A minibinder for the GIY-YIG domain of Dichelobacter nodosus UvrC

The starting design is a helical minibinder of 88 residues that lays its second, third and fourth helices against the GIY-YIG domain of UvrABC system protein C from Dichelobacter nodosus. The structures and the effect of every sequence change are inferred from computer predictions, not measured.

Target sequence: TLSGVYQMRDQNGTVLYVGKAKNLRQRLSHYFQKTGLSVKTRALMRAVYDIQTTSTPTEAEALLLENNLIKQYQPKFNI

Starting design: MSKAMRQALNYFREFLELVEKGDKEKAIKVMKAAIRIMFKLAGEADAVEEAIEEFGLEELSLEDLKLVSNVPFLFLKSLIEKQEREQQ

Computed backbone of the complex, before any changes:
């Protein structure tokens, strides 16, 4: 499955973005936007080279892991 | 790697070739085929047609379609890598 937390990384392995999703539909809908992509999202898409996923047993654990990874890596594409 | 995973990868290769040729209509059909396989692999096949409709691929420019297609491709790749680890 693709539920849980994912990390988007550039070709050097730098973590660019950490996201949380419970299913594949939710993950993809963030990026397929009919009204056009923001400048920030376009820059992210141009830079991403790899996606690493981590499954969690619950959504609560996914939220905690997401927060911890954002704190640890301070990815430039997260707020 | 499973037969379905190989087929999805082949669709992504075909997609990129069609984008380079400027054939947006066929590129969209091939992208939808790849997405359908991905949803089946994720155990979400029953949601796929509603999701594809929601994605609105026809509304995207060819440039944007190419740009965003990297995301489903990389998620497919991560699925393949996970399966290969579990089979060792």
């Amino acid at each position: 499955t693709l539920s849980g937390v994912y990390q988007m990384r550039d070709q050097n392995g730098t973590v660019l973005y950490v996201g949380k999703a419970k299913n594949l539909r939710q993950r993809l809908s963030h990026y397929f936007q009919k009204t056009g992509l923001s400048v920030k999202t376009r820059a992210l898409m141009r830079a991403v080279y790899d996606i690493q996923t981590t499954s969690t047993p619950t959504e609560a654990e996914a939220l905690l892991l997401e927060n911890n990874l954002i704190k640890q890596y301070q990815p430039k594409f997260n707020i | 790697m499973s037969k379905a995973m190989r087929q999805a990868l082949n669709y992504f290769r075909e997609f990129l070739e069609l984008v380079e040729k400027g054939d947006k209509e066929k590129a969209i059909k091939v992208m939808k085929a790849a997405i359908r396989i991905m949803f089946k692999l994720a155990g979400e096949a029953d949601a796929v047609e509603e999701a594809i409709e929601e994605f609105g691929l026809e509304e995207l420019s060819l440039e944007d379609l190419k740009l965003v297609s990297n995301v489903p491709f990389l998620f497919l790749k991560s699925l393949i890598e996970k399966q290969e680890r579990e089979q060792q």

Binder helix 2 rests on target L24 and R25, while helix 3 brings acidic side chains to target R25 and sets F55 against target L28, S29 and F32. After a loop, the long helix 4 runs past target R42, M45 and R46 and along the strand from Y49 to T53. Each mutant is built on the reference, meaning the best design so far, and compared with it. Substitutions always refer to the binder.

The first mutant is F55V+V68I. In the starting design, F55 lies against target L28, S29 and F32, and V68 against target F32 and L37. Once both substitutions are made, the binder is predicted to grip the target far more loosely. No reliable binding arrangement emerges, so there are no new contacts to read. Both positions border target F32, and shrinking one side chain while enlarging the other may spoil the fit around that ring. The starting design remains the reference.

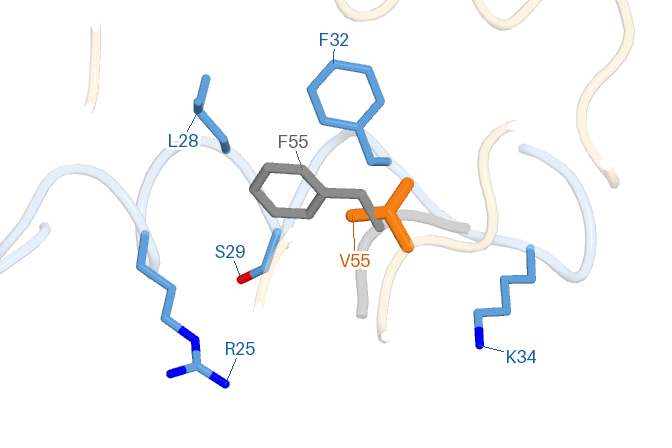
F55V, with the mutant laid onto the earlier design's pose, near target R25, L28, S29, F32 and K34; the old side chain is gray, the new one orange and the target's residues blue. Only one of the repeated predictions is pictured each time, with dashes for its possible hydrogen bonds; only those that persist from model to model count as bonds in the text.

S78N changes a helix 4 serine that only grazes target I51 and T53. Once it is in the sequence, predicted affinity is higher. N78 hydrogen bonds to target Q52 and T53 and rests against T53, while binder K82 moves its hydrogen bonding from target S55 to T53. The longer amide side chain probably reaches polar groups along the strand that serine is too short to use. S78N is carried forward in the new reference.

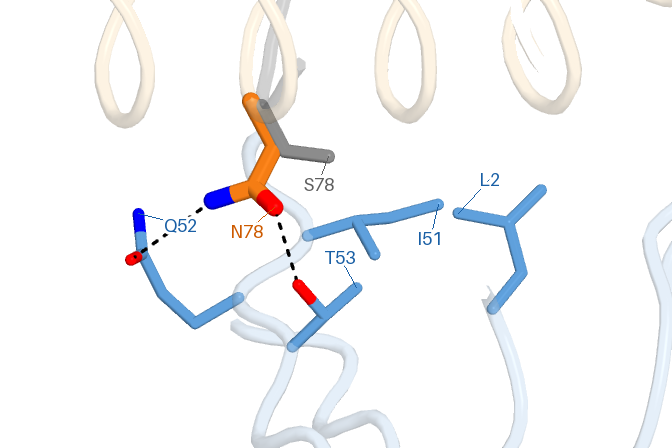
S78N with target L2, I51, Q52 and T53.

V68N puts an amide in place of the valine that touches target F32 and L37. The modelled complex with this mutant is likely looser than with the reference. N68 forms a hydrogen bond to the backbone of target Y31 but gives up the valine's nonpolar contacts, and binder E44 loses its bond to the backbone of target R25. The new bond apparently does not repay the cost of putting a polar group in a greasy patch. The valine stays.

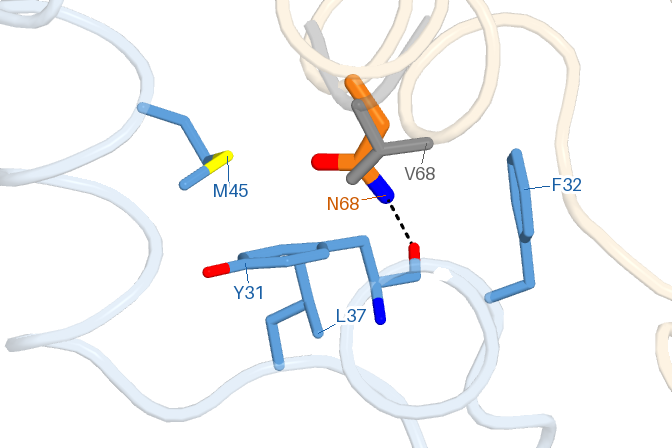
V68N with target Y31, F32, L37 and M45.

F55M replaces the ring that spans target L28, S29 and F32 with a flexible chain. With it installed, the design is expected to prove a much inferior binder. M55 holds only target F32. Binder L60 also settles against F32, and the bond from binder E44 to the target R25 backbone again disappears. Hydrophobicity alone seems insufficient here, as a broad, rigid ring covers this face of the target helix more fully. The mutant is dropped.

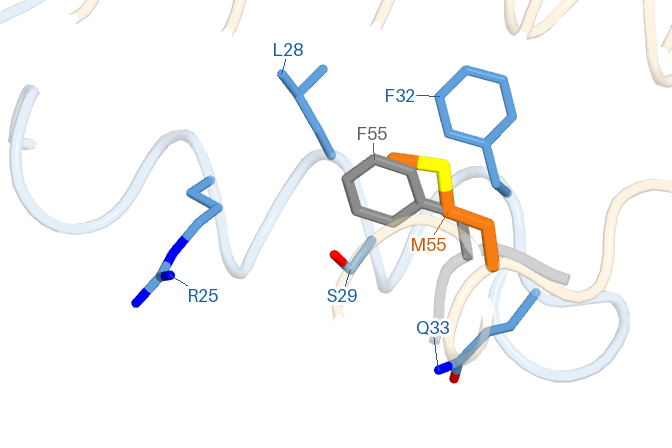
F55M with target R25, L28, S29, F32 and Q33.

In L60Y+K82Q, the loop leucine being replaced only brushes target F32 and Q33, and the lysine lies against target T53, hydrogen bonding to its side chain and backbone. With this pair, the binder appears in the prediction to bind less tightly. Y60 contacts target F32 and L37 and bonds to the backbone of Q33, while Q82 retains only a hydrogen bond to T53. The reduced hold on the strand may outweigh what the tyrosine adds, though the two effects cannot be separated. The reference keeps S78N alone.

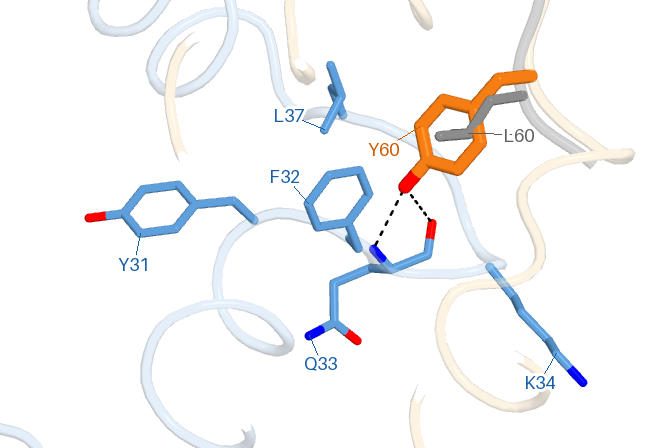
L60Y with target Y31, F32, Q33, K34 and L37.

E50D+P72A alters a glutamate that forms a salt bridge with target R25 and a helix 4 proline that touches target L28 and F32. Once these changes are made, the binder is predicted to grip more tightly than the reference does. D50 hardly reaches R25, and A72 keeps only F32. Binder V68 shifts from target L37 toward M45, and binder F75 and K82 give up some contact with target T53. These contacts do not explain the gain. Removing a proline may let helix 4 form more regularly, but neither substitution is tested alone. Both join S78N in the reference.

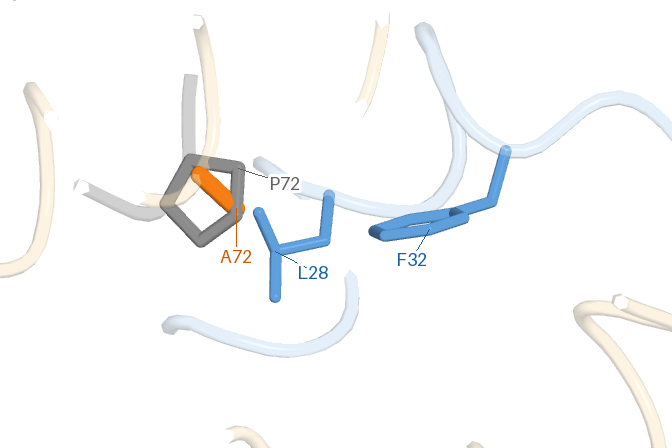
P72A with target L28 and F32.

F75M changes the helix 4 ring that sits among target Y6, M8, R27 and I51. Once it is in the sequence, computed affinity is much lower. M75 loses Y6 but spreads over target M8, L24, R27, L28, Y31 and I51, and binder A42 comes away from target L24. Touching more residues need not mean a better fit: the flat ring probably fills this site between helix and strands more snugly than a flexible chain. F75 is retained.

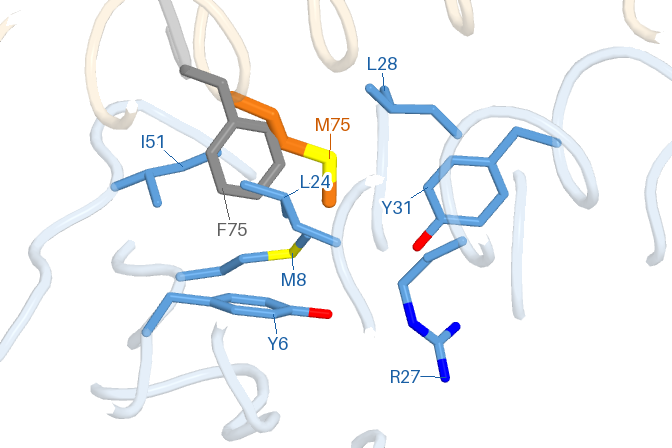
F75M with target Y6, M8, L24, R27, L28, Y31 and I51.

E44S shortens a glutamate that lies against target N23 and L24 and hydrogen bonds to the backbone of L24 and R25. The resulting complex is predicted to be looser than the reference complex. S44 makes no lasting contact with the target. Target L24 and R25 begin a helix, where exposed backbone NH groups suit a carboxylate, and serine is presumably too short to cap them. The reference is unchanged.

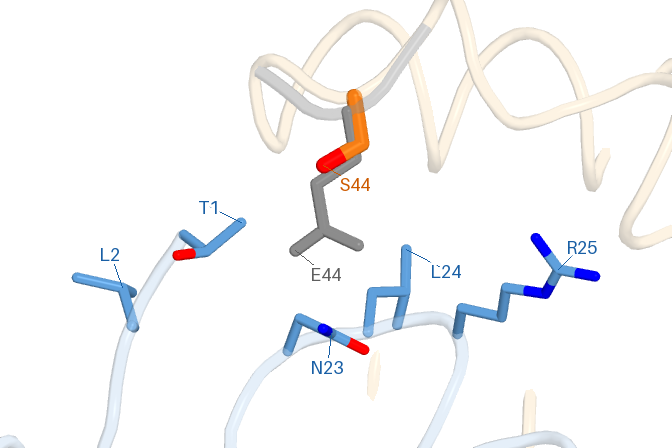
E44S with target T1, L2, N23, L24 and R25.

A51F+L74D changes an alanine that touches target R25 and a leucine that lies along target V48, Y49, D50 and I51. With both installed, the design is expected to be a far poorer binder. The model finds no dependable placement for it. An aspartate at 74 would remove nonpolar contact and bring negative charge near target D50, while a phenylalanine at 51 could crowd target R25. Either might be responsible, and neither is kept.

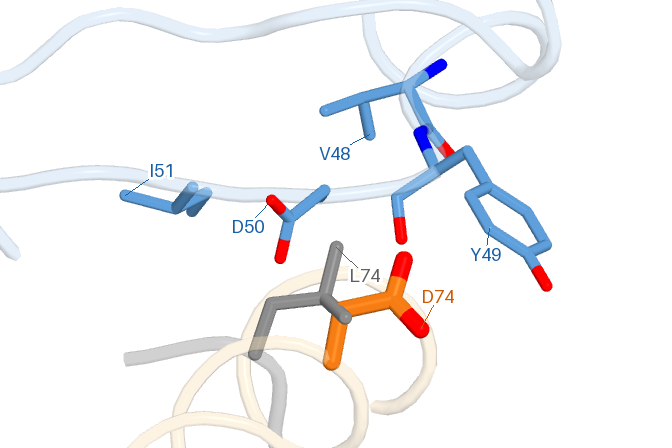
L74D, with the mutant laid onto the earlier design's pose, beside target V48, Y49, D50 and I51.

L67S replaces the leucine nestled against target R42, M45 and R46. With this substitution, the modelled binder appears to bind much less tightly. S67 still touches M45 and R46 but loses R42. Farther away, binder M38 and A42 leave target L24 and F39 leaves target R25, despite new contacts such as binder L76 with target L24. Leucine probably covers the methionine and the nonpolar stems of the arginines, and without that support the binder seems to shift. L67 stays.

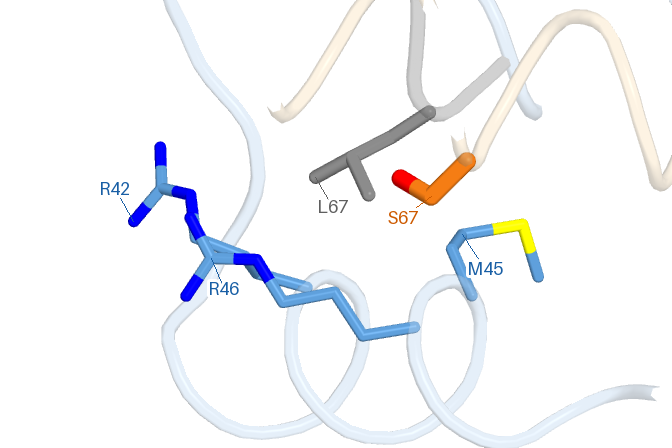
L67S with target R42, M45 and R46.

F39W+E54M involves a helix 2 ring resting on target L24 and R25 and a glutamate paired with the charge of R25. Once the pair is introduced, the predicted grip is far looser than that of the reference. No trustworthy model of the complex results. Methionine cannot form the salt bridge and tryptophan may be too bulky for the site, but their separate shares are unknown. The mutant is set aside.

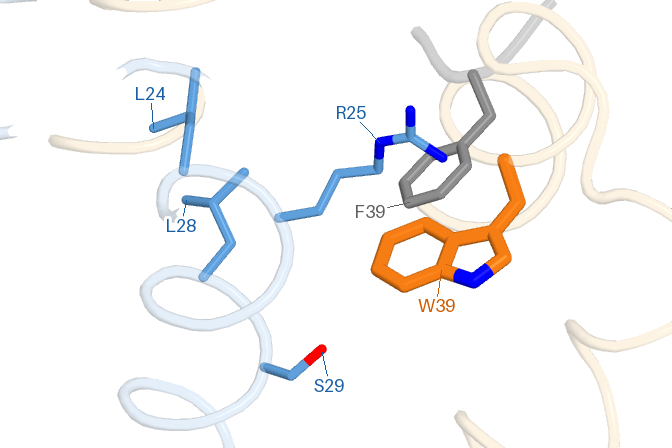
F39W with target L24, R25, L28 and S29.

G56H adds a side chain to a loop glycine that makes only glancing contact with target K34. Once it is in the sequence, predicted affinity is essentially unchanged. H56 leans on K34 and binder E63 gains a salt bridge with target R46, while binder A72 loses target F32. The position seems to lie at the rim of the interface, where an added contact counts for little. The reference keeps its glycine.

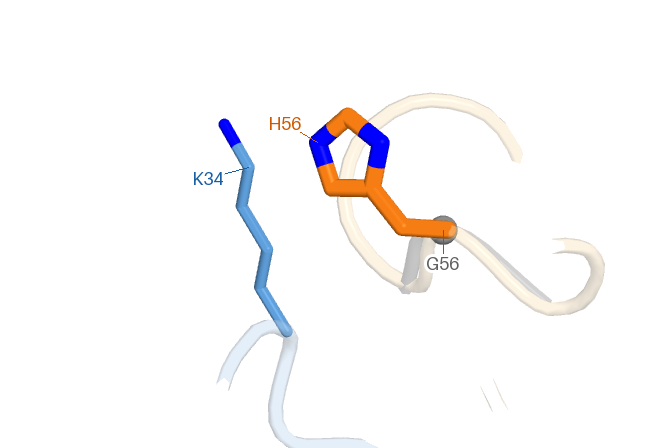
G56H with target K34.

D64P+A72G changes two helix 4 residues: D64 touches target L37 and forms a salt bridge with target R42, and A72 touches target F32. The complex with this mutant is computed to be much looser than with the reference. Its binding arrangement is too uncertain to interpret. Proline removes the charge that pairs with R42, and both proline and glycine tend to destabilize helices, so the pair may weaken the helix that carries much of the interface. Neither is carried forward.

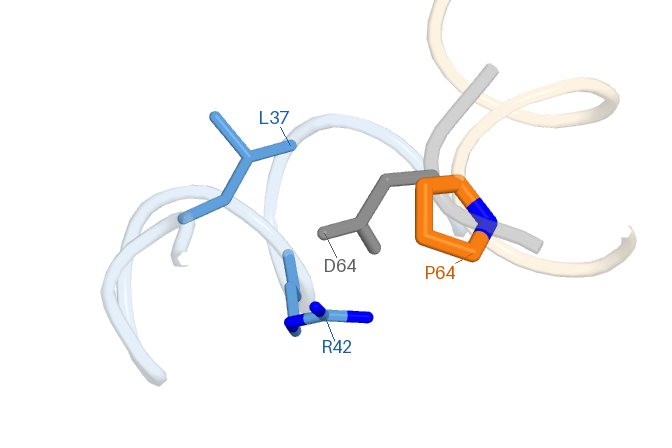
D64P with target L37 and R42.

E54D+L79Y shortens the glutamate paired with target R25 and enlarges a leucine that has no consistent target contact in the current reference. With these installed, the design is predicted to be a markedly inferior binder. D54 keeps the salt bridge, and Y79 reaches target L24, as does binder F75. Meanwhile binder M38 and A42 lose L24, and F39 loses R25. The tyrosine may displace helix 2, or the shorter acid may pull the binder out of position. The reference stands.

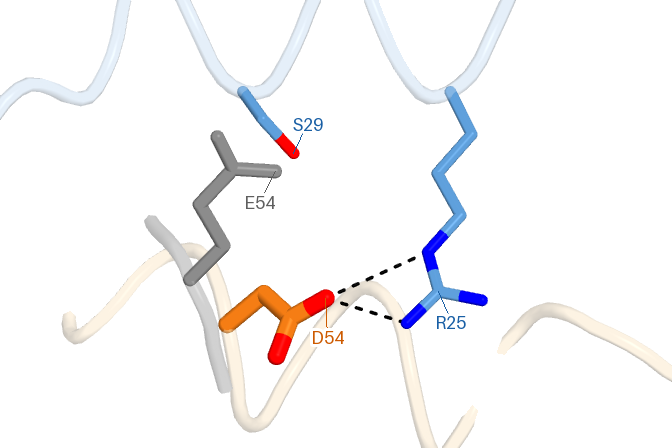
E54D with target R25 and S29.

I35W+A42M enlarges two helix 2 residues, I35 touching target F32 and A42 touching target L24. With both, the binder appears to bind far less tightly in the model. W35 still contacts F32, but M42 only skims target R25, and binder M38 and F39 lose their hold on the target. New salt bridges from binder E44 to target R25 and from binder E63 to target R46 do not compensate. The added bulk probably props helix 2 away from the surface. Both substitutions are discarded.

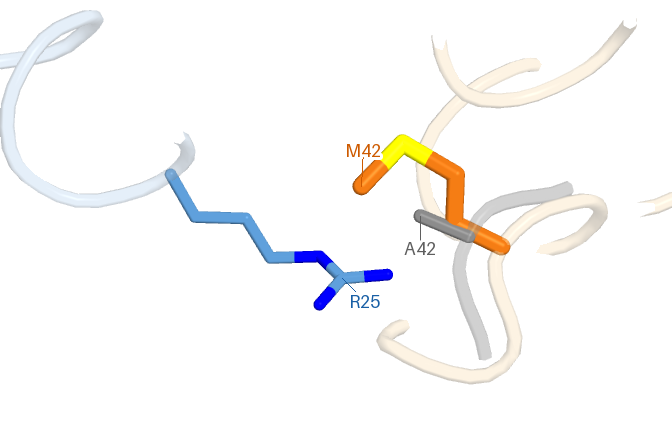
A42M near target R25, with the old binder laid onto the new pose.

L60Y+K82Q is now made on the reference that includes E50D+P72A. Here L60 lightly touches target F32, Q33 and K34, and K82 hydrogen bonds to target T53 and S55. Once the pair is made, the binder is predicted to grip more tightly than the reference does. Y60 lies against target F32, Q33 and L37 and bonds to the Q33 backbone, Q82 bonds to target T53, and binder L79 regains target L2. The same pair was unfavorable earlier, so its effect depends on the rest of the sequence. K82 has already lost its bond to the T53 backbone in this background, so replacing it may cost less. Both substitutions enter the reference.

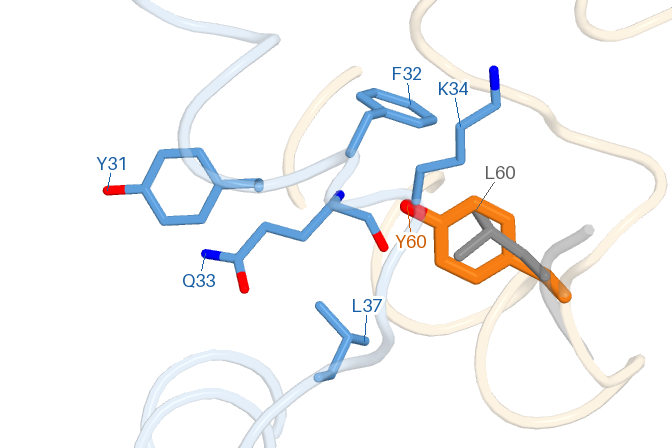
L60Y with target Y31, F32, Q33, K34 and L37.

F55M+V68N changes the ring on target L28, S29 and F32 together with the valine that now touches target F32, L37 and M45. Once both are in the sequence, expected affinity is much lower. M55 keeps L28 and F32 but loses S29, and N68 bonds to the target Y31 backbone and keeps F32 and M45 but loses L37. Binder D64 also leaves target L37, and E59 leaves target K34. Each substitution was unfavorable alone, and the tyrosine at 60 apparently cannot make up for them. The reference is unchanged.

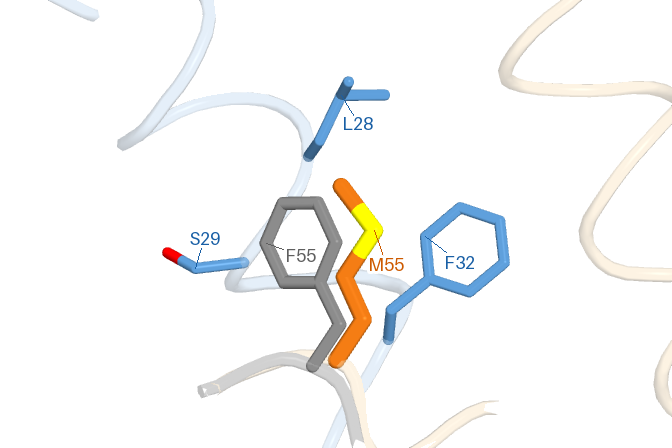
F55M with target L28, S29 and F32.

V48A+V68N trims binder V48, a helix 3 residue with no persistent target contact, and again replaces the valine on target F32, L37 and M45. The modelled complex is likely far looser than with the reference. A48 stays clear of the target, and N68 again bonds to the Y31 backbone while losing L37. Binder D64 loses target L37, and Q82 loses its bond to target T53. The drop is larger than for V68N alone, perhaps because V48 supports the binder's own fold, although the background also differs. The mutant is not kept.

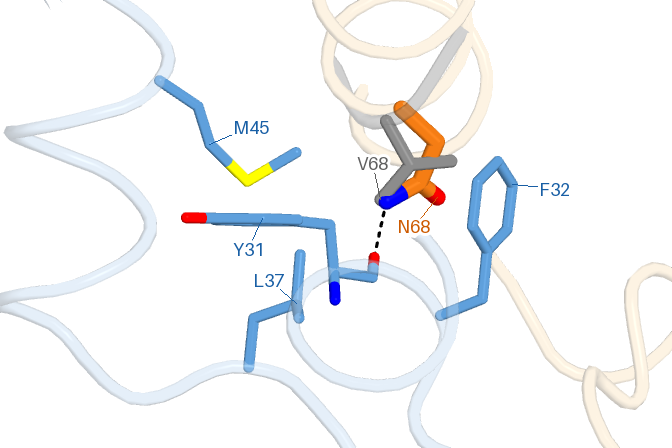
V68N with target Y31, F32, L37 and M45.

The best design overall carries E50D+L60Y+P72A+S78N+K82Q. It is predicted to bind far better than the starting design, and its interface is modelled with confidence.

Final sequence: MSKAMRQALNYFREFLELVEKGDKEKAIKVMKAAIRIMFKLAGEADAVEDAIEEFGLEEYSLEDLKLVSNVAFLFLKNLIEQQEREQQ

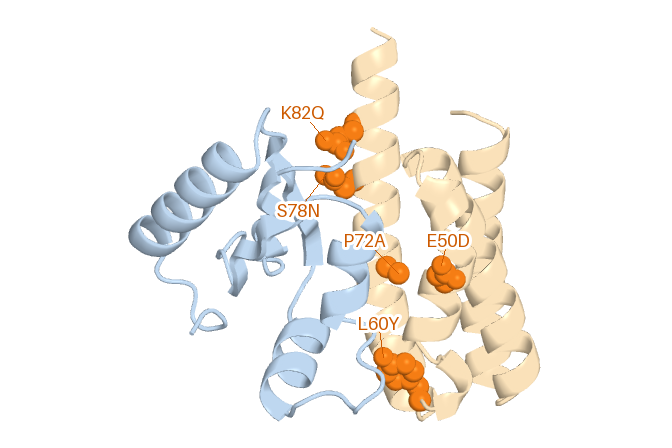
The whole final complex, with the target pale blue, the binder pale orange and the side chains that differ from the start shown as orange spheres.

The predictions favor a binder that covers this target's nonpolar surface with closely fitting side chains. Phenylalanine is preferred to methionine both at binder position 55, over target L28, S29 and F32, and at 75, among target Y6, M8, R27, Y31 and I51. Leucine at 67 suits target R42, M45 and R46, and valine at 68 suits target F32, L37 and M45. Binder L74 along the strand and M38, F39 and A42 on target L24 complete this surface, though their individual importance is not isolated.

Around it, the predictions favor polar groups long enough to reach their partners: glutamate at 44 for the backbone of target L24 and R25, and asparagine at 78 for target T53. The best design also pairs binder E54, E63 and D64 with target R25, R46 and R42, respectively. D50 with A72 is favored as a pair, and Y60 with Q82 only once that pair is present. The changes to avoid are polar residues at the nonpolar positions and, on the evidence of double mutants, extra bulk on helix 2 and proline or glycine in helix 4. An added hydrogen bond or a wider spread of contacts does not by itself bring tighter predicted binding.